# Design review: a minibinder against a Rothia terrae MGMT family protein

Target, the MGMT family protein or one domain of it: MDEERVEQVLQVVEQIPPGRVAIYGDIAAVVGESPRWVGRVMAEYGSNVAWWRVVNVKGQIPGHDISAKERWKAEKMLDEEGKLEMRRVRLALSNLNKPCEILGNKTL

Starting binder, 70 residues: MNELVKAGVEFAEEHPEKIRKFRRKERKFFIKNIKKVRAGTLDIEKLSEEEKEVLMLMLYRAYENGYYDQ

Backbone model:
Amino acid sequence: MDEERVEQVLQVVEQIPPGRVAIYGDIAAVVGESPRWVGRVMAEYGSNVAWWRVVNVKGQIPGHDISAKERWKAEKMLDEEGKLEMRRVRLALSNLNKPCEILGNKTL
Amino acid sequence: MNELVKAGVEFAEEHPEKIRKFRRKERKFFIKNIKKVRAGTLDIEKLSEEEKEVLMLMLYRAYENGYYDQ
Repeated sequence: MDEERVEQVLQVVEQIPPGRVAIYGDIAAVVGESPRWVGRVMAEYGSNVAWWRVVNVKGQIPGHDISAKERWKAEKMLDEEGKLEMRRVRLALSNLNKPCEILGNKTL
Repeated sequence: MNELVKAGVEFAEEHPEKIRKFRRKERKFFIKNIKKVRAGTLDIEKLSEEEKEVLMLMLYRAYENGYYDQ
């Protein structure tokens, strides 16, 4: 994978505050990639970001639903039926911004 | 892989002052090397001391995020 394109996805994921989620398609739209490619980035590189805040349109993370549910519960994102309460917690696309290019200094 | 994760957790417990927010250099190392770490093909003996610390931090962060939950 292209390291710069991966970095852009991870930076968008970092914009998602606790208690909120974004769908793969919205992240993909922000960075100019396909939702499938974003899904692969999350599967391969998601371990160091809040991976549980990136879900499909059904509020699921295929292959990780059990461990994600513990995180969703801790962030108070579940409804009374124990499902991700998408209407309340999903960030609108307008709250996600394409990352700026990284300048070459130690604090970026 | 479990042994590296244990080392990362032990590093964080021994050096709590070194646990810090993700920085760009650390992310670049992570992106470049995480596949090799999972595959067991990263040559750890060729890493600088700074790179070994970054490896420990990235493993600890994966643990902290519940990525390796049992």

The site comprised a target helix carrying acidic E3, E7 and E14 beside hydrophobic V6 and L10, the stretch from M42 to W52, and H64, S67 and R71. Binder helix 2 lay against the acidic helix and target Y45, while helix 3 and the following loop met target S47, N48, W51 and R71. Below, residues belong to the binder unless marked as the target's.

Nothing was tested at the bench; all structures and outcomes were computed.

## Contacts around target E44 to W52

The first variant, F30W, scored level with the starting design. In helix 2, F30 had rested against target Y45 and N48, and tryptophan kept only N48. New contacts elsewhere, including A62 against target S47, may have offset the loss. The substitution was not kept.

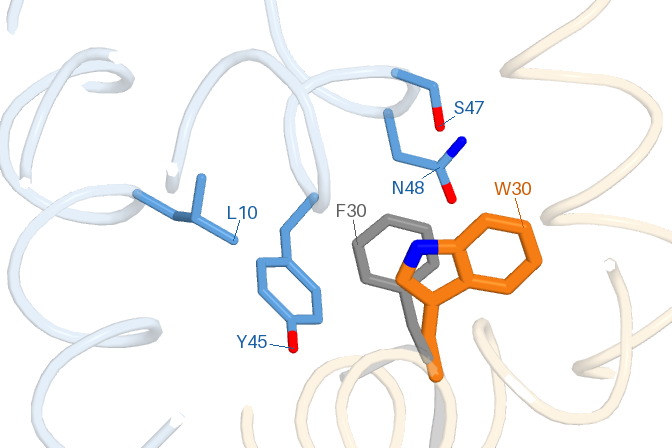
F30W beside target L10, Y45, S47 and N48, with the old side chain gray, the new one orange and target residues blue. Throughout, dashed lines are the polar contacts of just the one model drawn; the text goes by what most predictions agree on, which may be fewer bonds.

N65Q, in helix 3, was predicted to be harmful. N65 had hydrogen-bonded to the backbone of target S47 and V49, bonded through its own backbone to target W51 and R71, and leaned on target W52. The variant could not be placed reliably, suggesting that an extra methylene was too much for this closely spaced network.

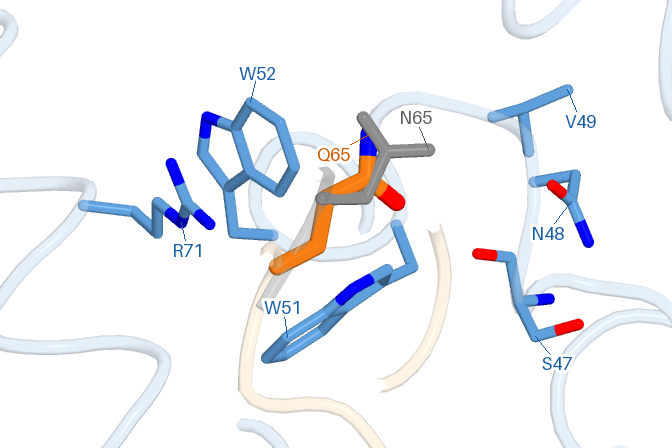
N65Q with target S47, V49, W51, W52 and R71.

E13K with R38E scored above the start and became the incumbent. Position 13, in helix 1, had no stable target contact in either form. R38, in helix 2, had touched target E44 and bonded to its backbone, and glutamate gave up both interactions. The contacts did not explain the gain, and neither substitution was tested alone.

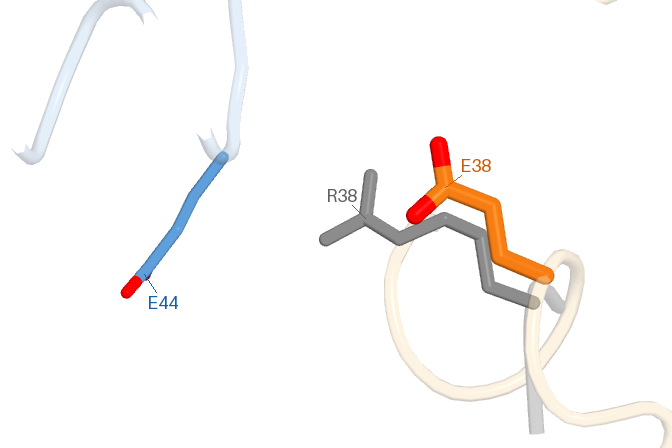
R38E with target E44.

N65W was expected to give a weaker binder than the incumbent. The indole lay against target N48, V49, W52 and R71, but the hydrogen bonds made by N65 disappeared. Added surface apparently could not replace them.

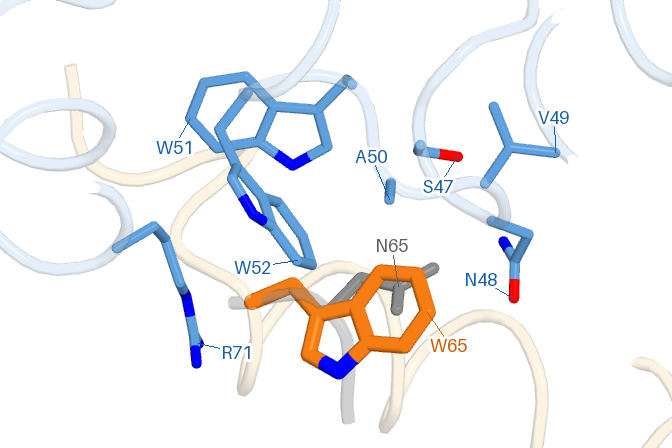
N65W with target S47 through W52 and R71.

## The hydrophobic face of helix 2 and the edge of helix 3

I31E scored far below the incumbent. I31 had nestled against target V6, L10 and Y45, along with E3 and E7, and the variant had no dependable binding mode. Glutamate probably put a charge on a greasy patch while also repelling the neighbouring acids.

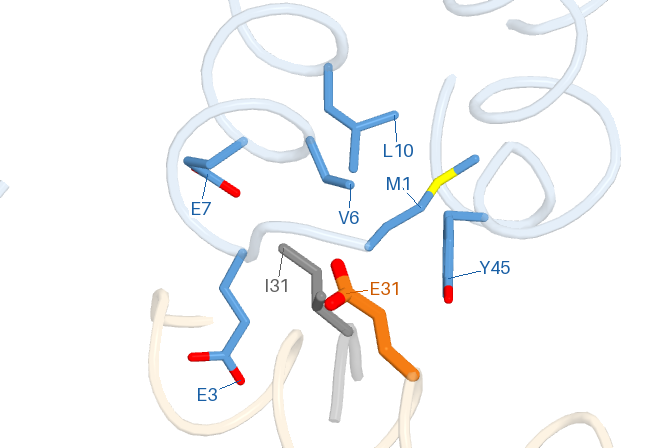
I31E with target E3, V6, E7, L10 and Y45.

Together, E26Q and F30Y were predicted to be harmful. Position 26, also in helix 2, only grazed target N48 before and after. Y30 preserved the ring's contacts and added hydrogen bonds to target S47 and the backbone of target Y45. Those bonds may not have repaid the cost of stripping water from a hydroxyl, though the two substitutions could not be separated.

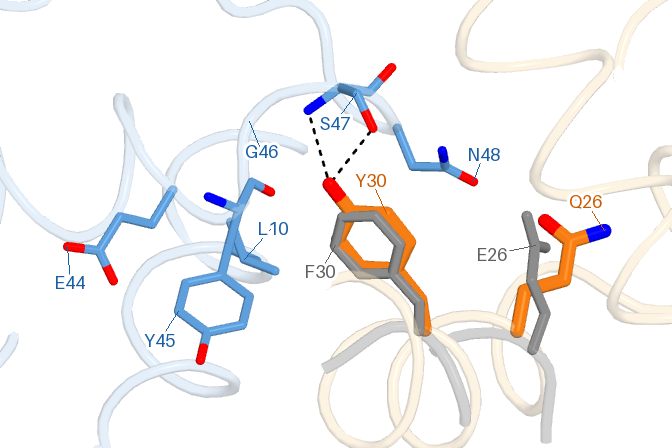
F30Y and E26Q with target L10 and E44 through N48.

Y63N, in helix 3, was predicted to be helpful and was carried forward. Y63 had only brushed target R71, and asparagine made no lasting contact. Meanwhile R23, in helix 2, gained hydrogen bonds to the side chain and backbone of target N48. The benefit may therefore have been indirect, through a change in how the binder sat.

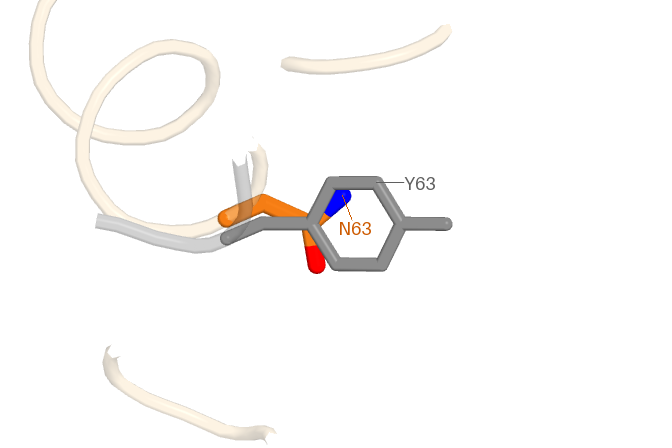
Y63N, with no target residue near enough to draw.

Combining F30K with the reversion N63Y scored far below the new incumbent. No reliable complex emerged, so the contacts of F30 with target Y45 and N48 had no clear replacement. Since earlier designs had docked with Y63, the likelier cause of that disruption was trading an aromatic ring for a flexible, charged chain.

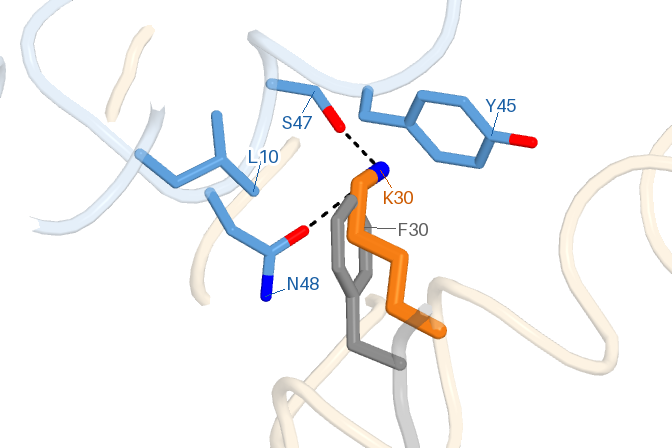
F30K with target L10, Y45, S47 and N48.

F30H was expected to make a much weaker binder. Histidine still met target Y45 and N48, but R27 lost its packing against target E7 and its bond to target N48, while K28 paired with target E7. The smaller, more polar ring may have seated helix 2 less well.

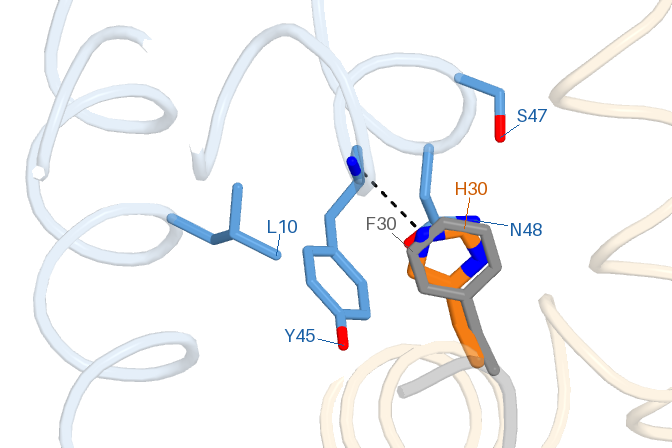
F30H with target L10, Y45, S47 and N48.

## The C-terminal loop and the residues around target N48

R61Q with D69A was predicted to be very harmful. In helix 3, Q61 retained the contact of R61 with target N48 and added a hydrogen bond, while loop position 69 lost a marginal contact with target R71. Farther off, R23 lost its salt bridge to target E14 and its bonds to target N48, as R24 and K28 paired with target E4. This suggested an unfavorable shift of helix 2, attributable to neither substitution alone.

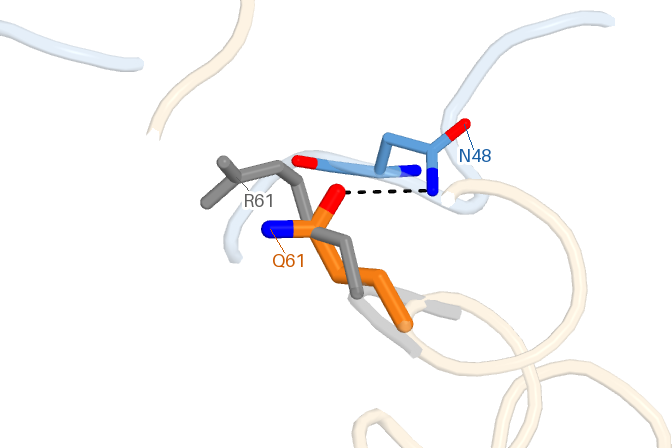
R61Q with target N48.

The loop substitution Y67F scored above the incumbent and was kept. In the incumbent, Y67 had rested only on target S47, whereas phenylalanine reached target A43, G46, S47, W51 and H64. Y68 also settled against target S47. Removing the hydroxyl plausibly let the ring sit deeper without burying a polar group.

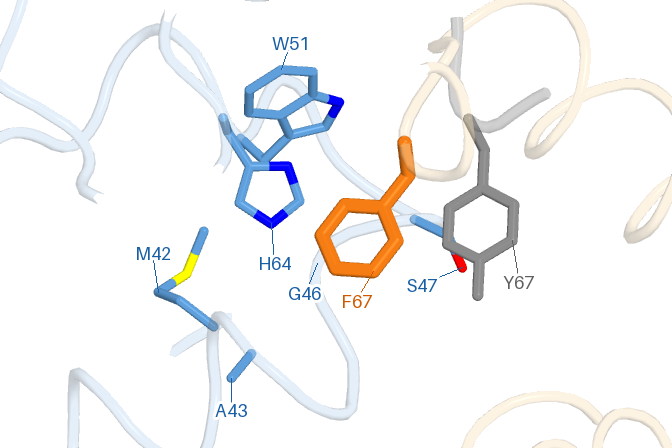
Y67F with target A43, G46, S47, W51 and H64.

A variant carrying R27H and R61S scored far below this incumbent. From helix 2, R27 had formed salt bridges with target E7 and E14, lain along target L10 and bonded to target N48. The shorter, mostly neutral histidine scarcely reached the surface. S61 exchanged packing for a hydrogen bond to target N48, and R23 again lost its partners. Lost charge pairing was a plausible cause, although the serine may have contributed.

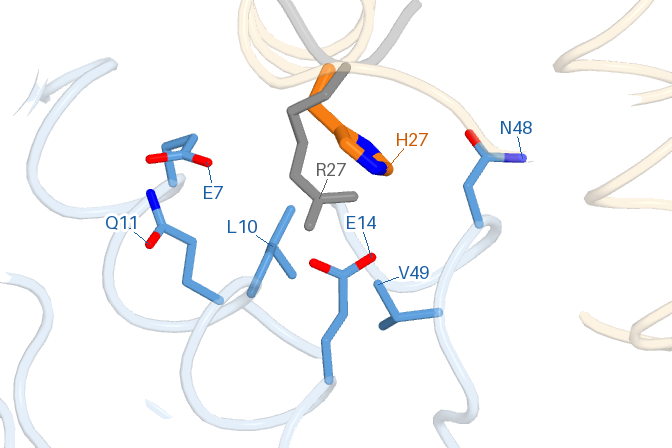
R27H with target E7, L10, E14 and N48.

F30H, now on the F67 background, was predicted to be harmful. Histidine kept the ring's contacts and added a bond to the backbone of target Y45, yet R27 left target L10 and N48 and touched target Q11. As before, the cost seemed to lie in disturbing the neighbouring arginine.

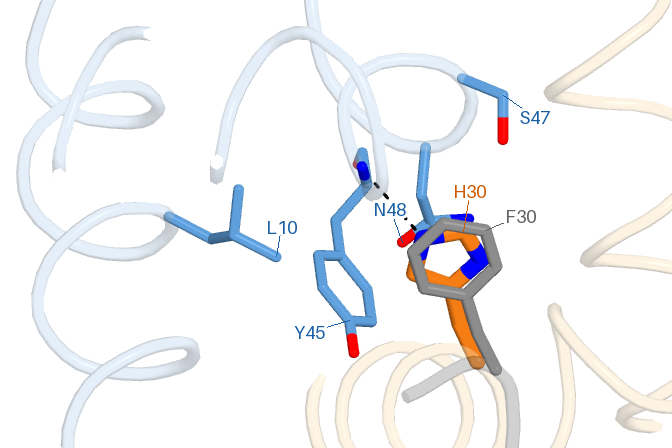
F30H with target L10, Y45, S47 and N48.

R61Y plus F67R was expected to yield a much weaker binder. Y61 only skimmed target S47 and N48. R67 touched and bonded to target S47 but gave up the rest of the phenylalanine's patch, and Y68 lost its hold on target S47. A charged chain probably suited that patch poorly, though either substitution could have driven the loss.

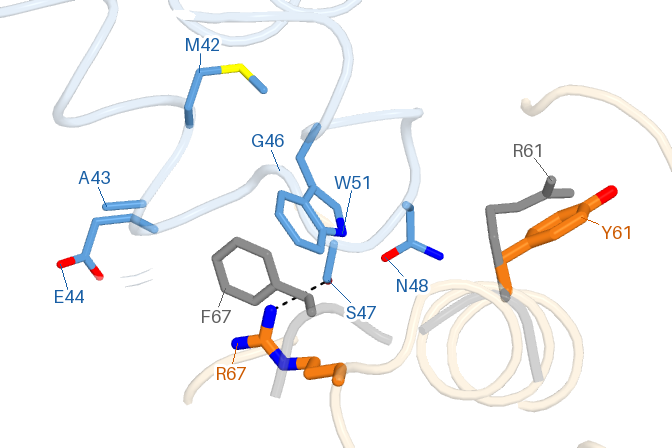
F67R and R61Y with target A43, G46, S47, N48 and W51.

## The flanks at target R71 and E14

E64K, in helix 3, was predicted to be harmless but offered no gain, so the incumbent stayed. Both residues bonded to target R71 through their backbone, which probably explained why reversing the side chain's charge mattered so little.

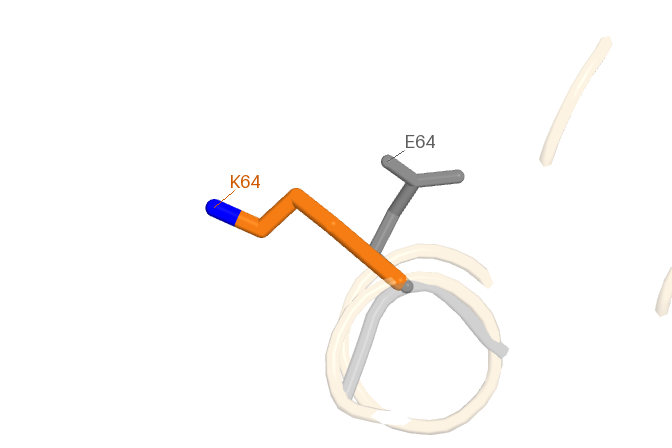
E64K, with no target residue near enough to draw.

R23D scored far below the incumbent. Arginine had linked target E14 and N48, and aspartate held neither. E26 and R27 also lost their bonds to target N48, and F30 came off target Y45. A short acid probably could not span that gap and may have been repelled by target E14, loosening helix 2 more widely.

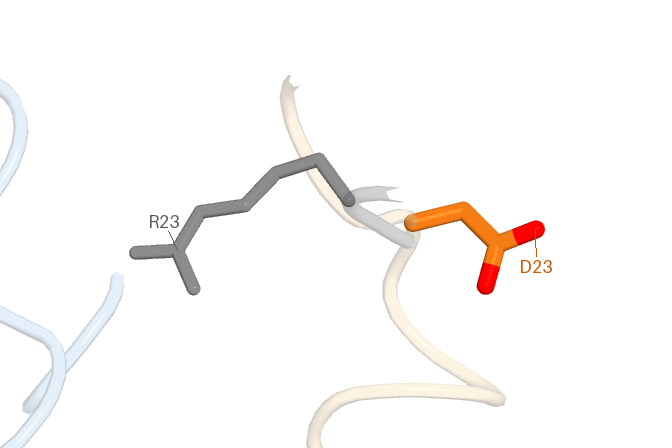
R23D, with the old binder laid onto the new pose and no target residue near enough to draw.

G66W was predicted to be very harmful. This loop glycine had made only glancing contact with target W51, S67 and R71, and the variant found no trustworthy placement. Tryptophan may have been too bulky, or unable to adopt the backbone turn between N65 and F67.

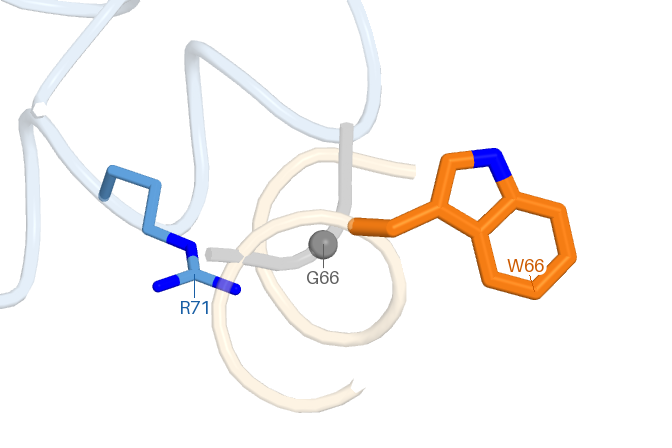
G66W with target R71, the variant laid onto the earlier design's pose.

## The whole interface

The best design carried E13K, R38E, Y63N and Y67F. It scored far above the start, and its interface was predicted with confidence.

Final binder: MNELVKAGVEFAKEHPEKIRKFRRKERKFFIKNIKKVEAGTLDIEKLSEEEKEVLMLMLYRANENGFYDQ

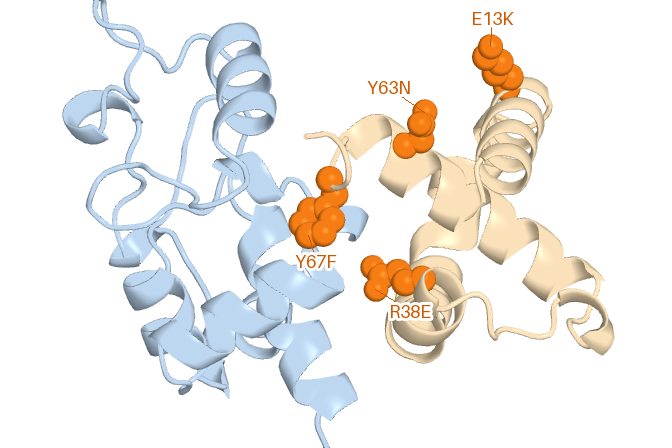
The final complex, with the target pale blue, the binder pale orange and side chains that differ from the start as orange spheres.

On helix 2, the predictions favored long, positive side chains at R23 and R27, facing the target's acidic helix and bonding to target N48, although R27 was changed only in a pair. Beside them they favored nonpolar packing, with I31 on target V6 and L10 and F30 on target Y45 and N48. Tryptophan was the only tolerated replacement tried at position 30. I34 on target Y45 and K35 paired with target E44 also lined the interface but were never varied.

At the other end, the predictions favored asparagine at 65 for bonding to the target's backbone, glycine at 66, and phenylalanine at 67 against target A43, W51 and H64. Position 63 did better as asparagine than tyrosine, and position 64 accepted either charge. Keeping R61 looked prudent, though every replacement came with a second substitution.

The changes to avoid were acids at 23 or 31, histidine or lysine at 30, larger residues at 65 or 66, and probably a charge at 67. New hydrogen bonds or salt bridges were no sign of stronger predicted binding when they came at the expense of the contacts made by R23 and R27.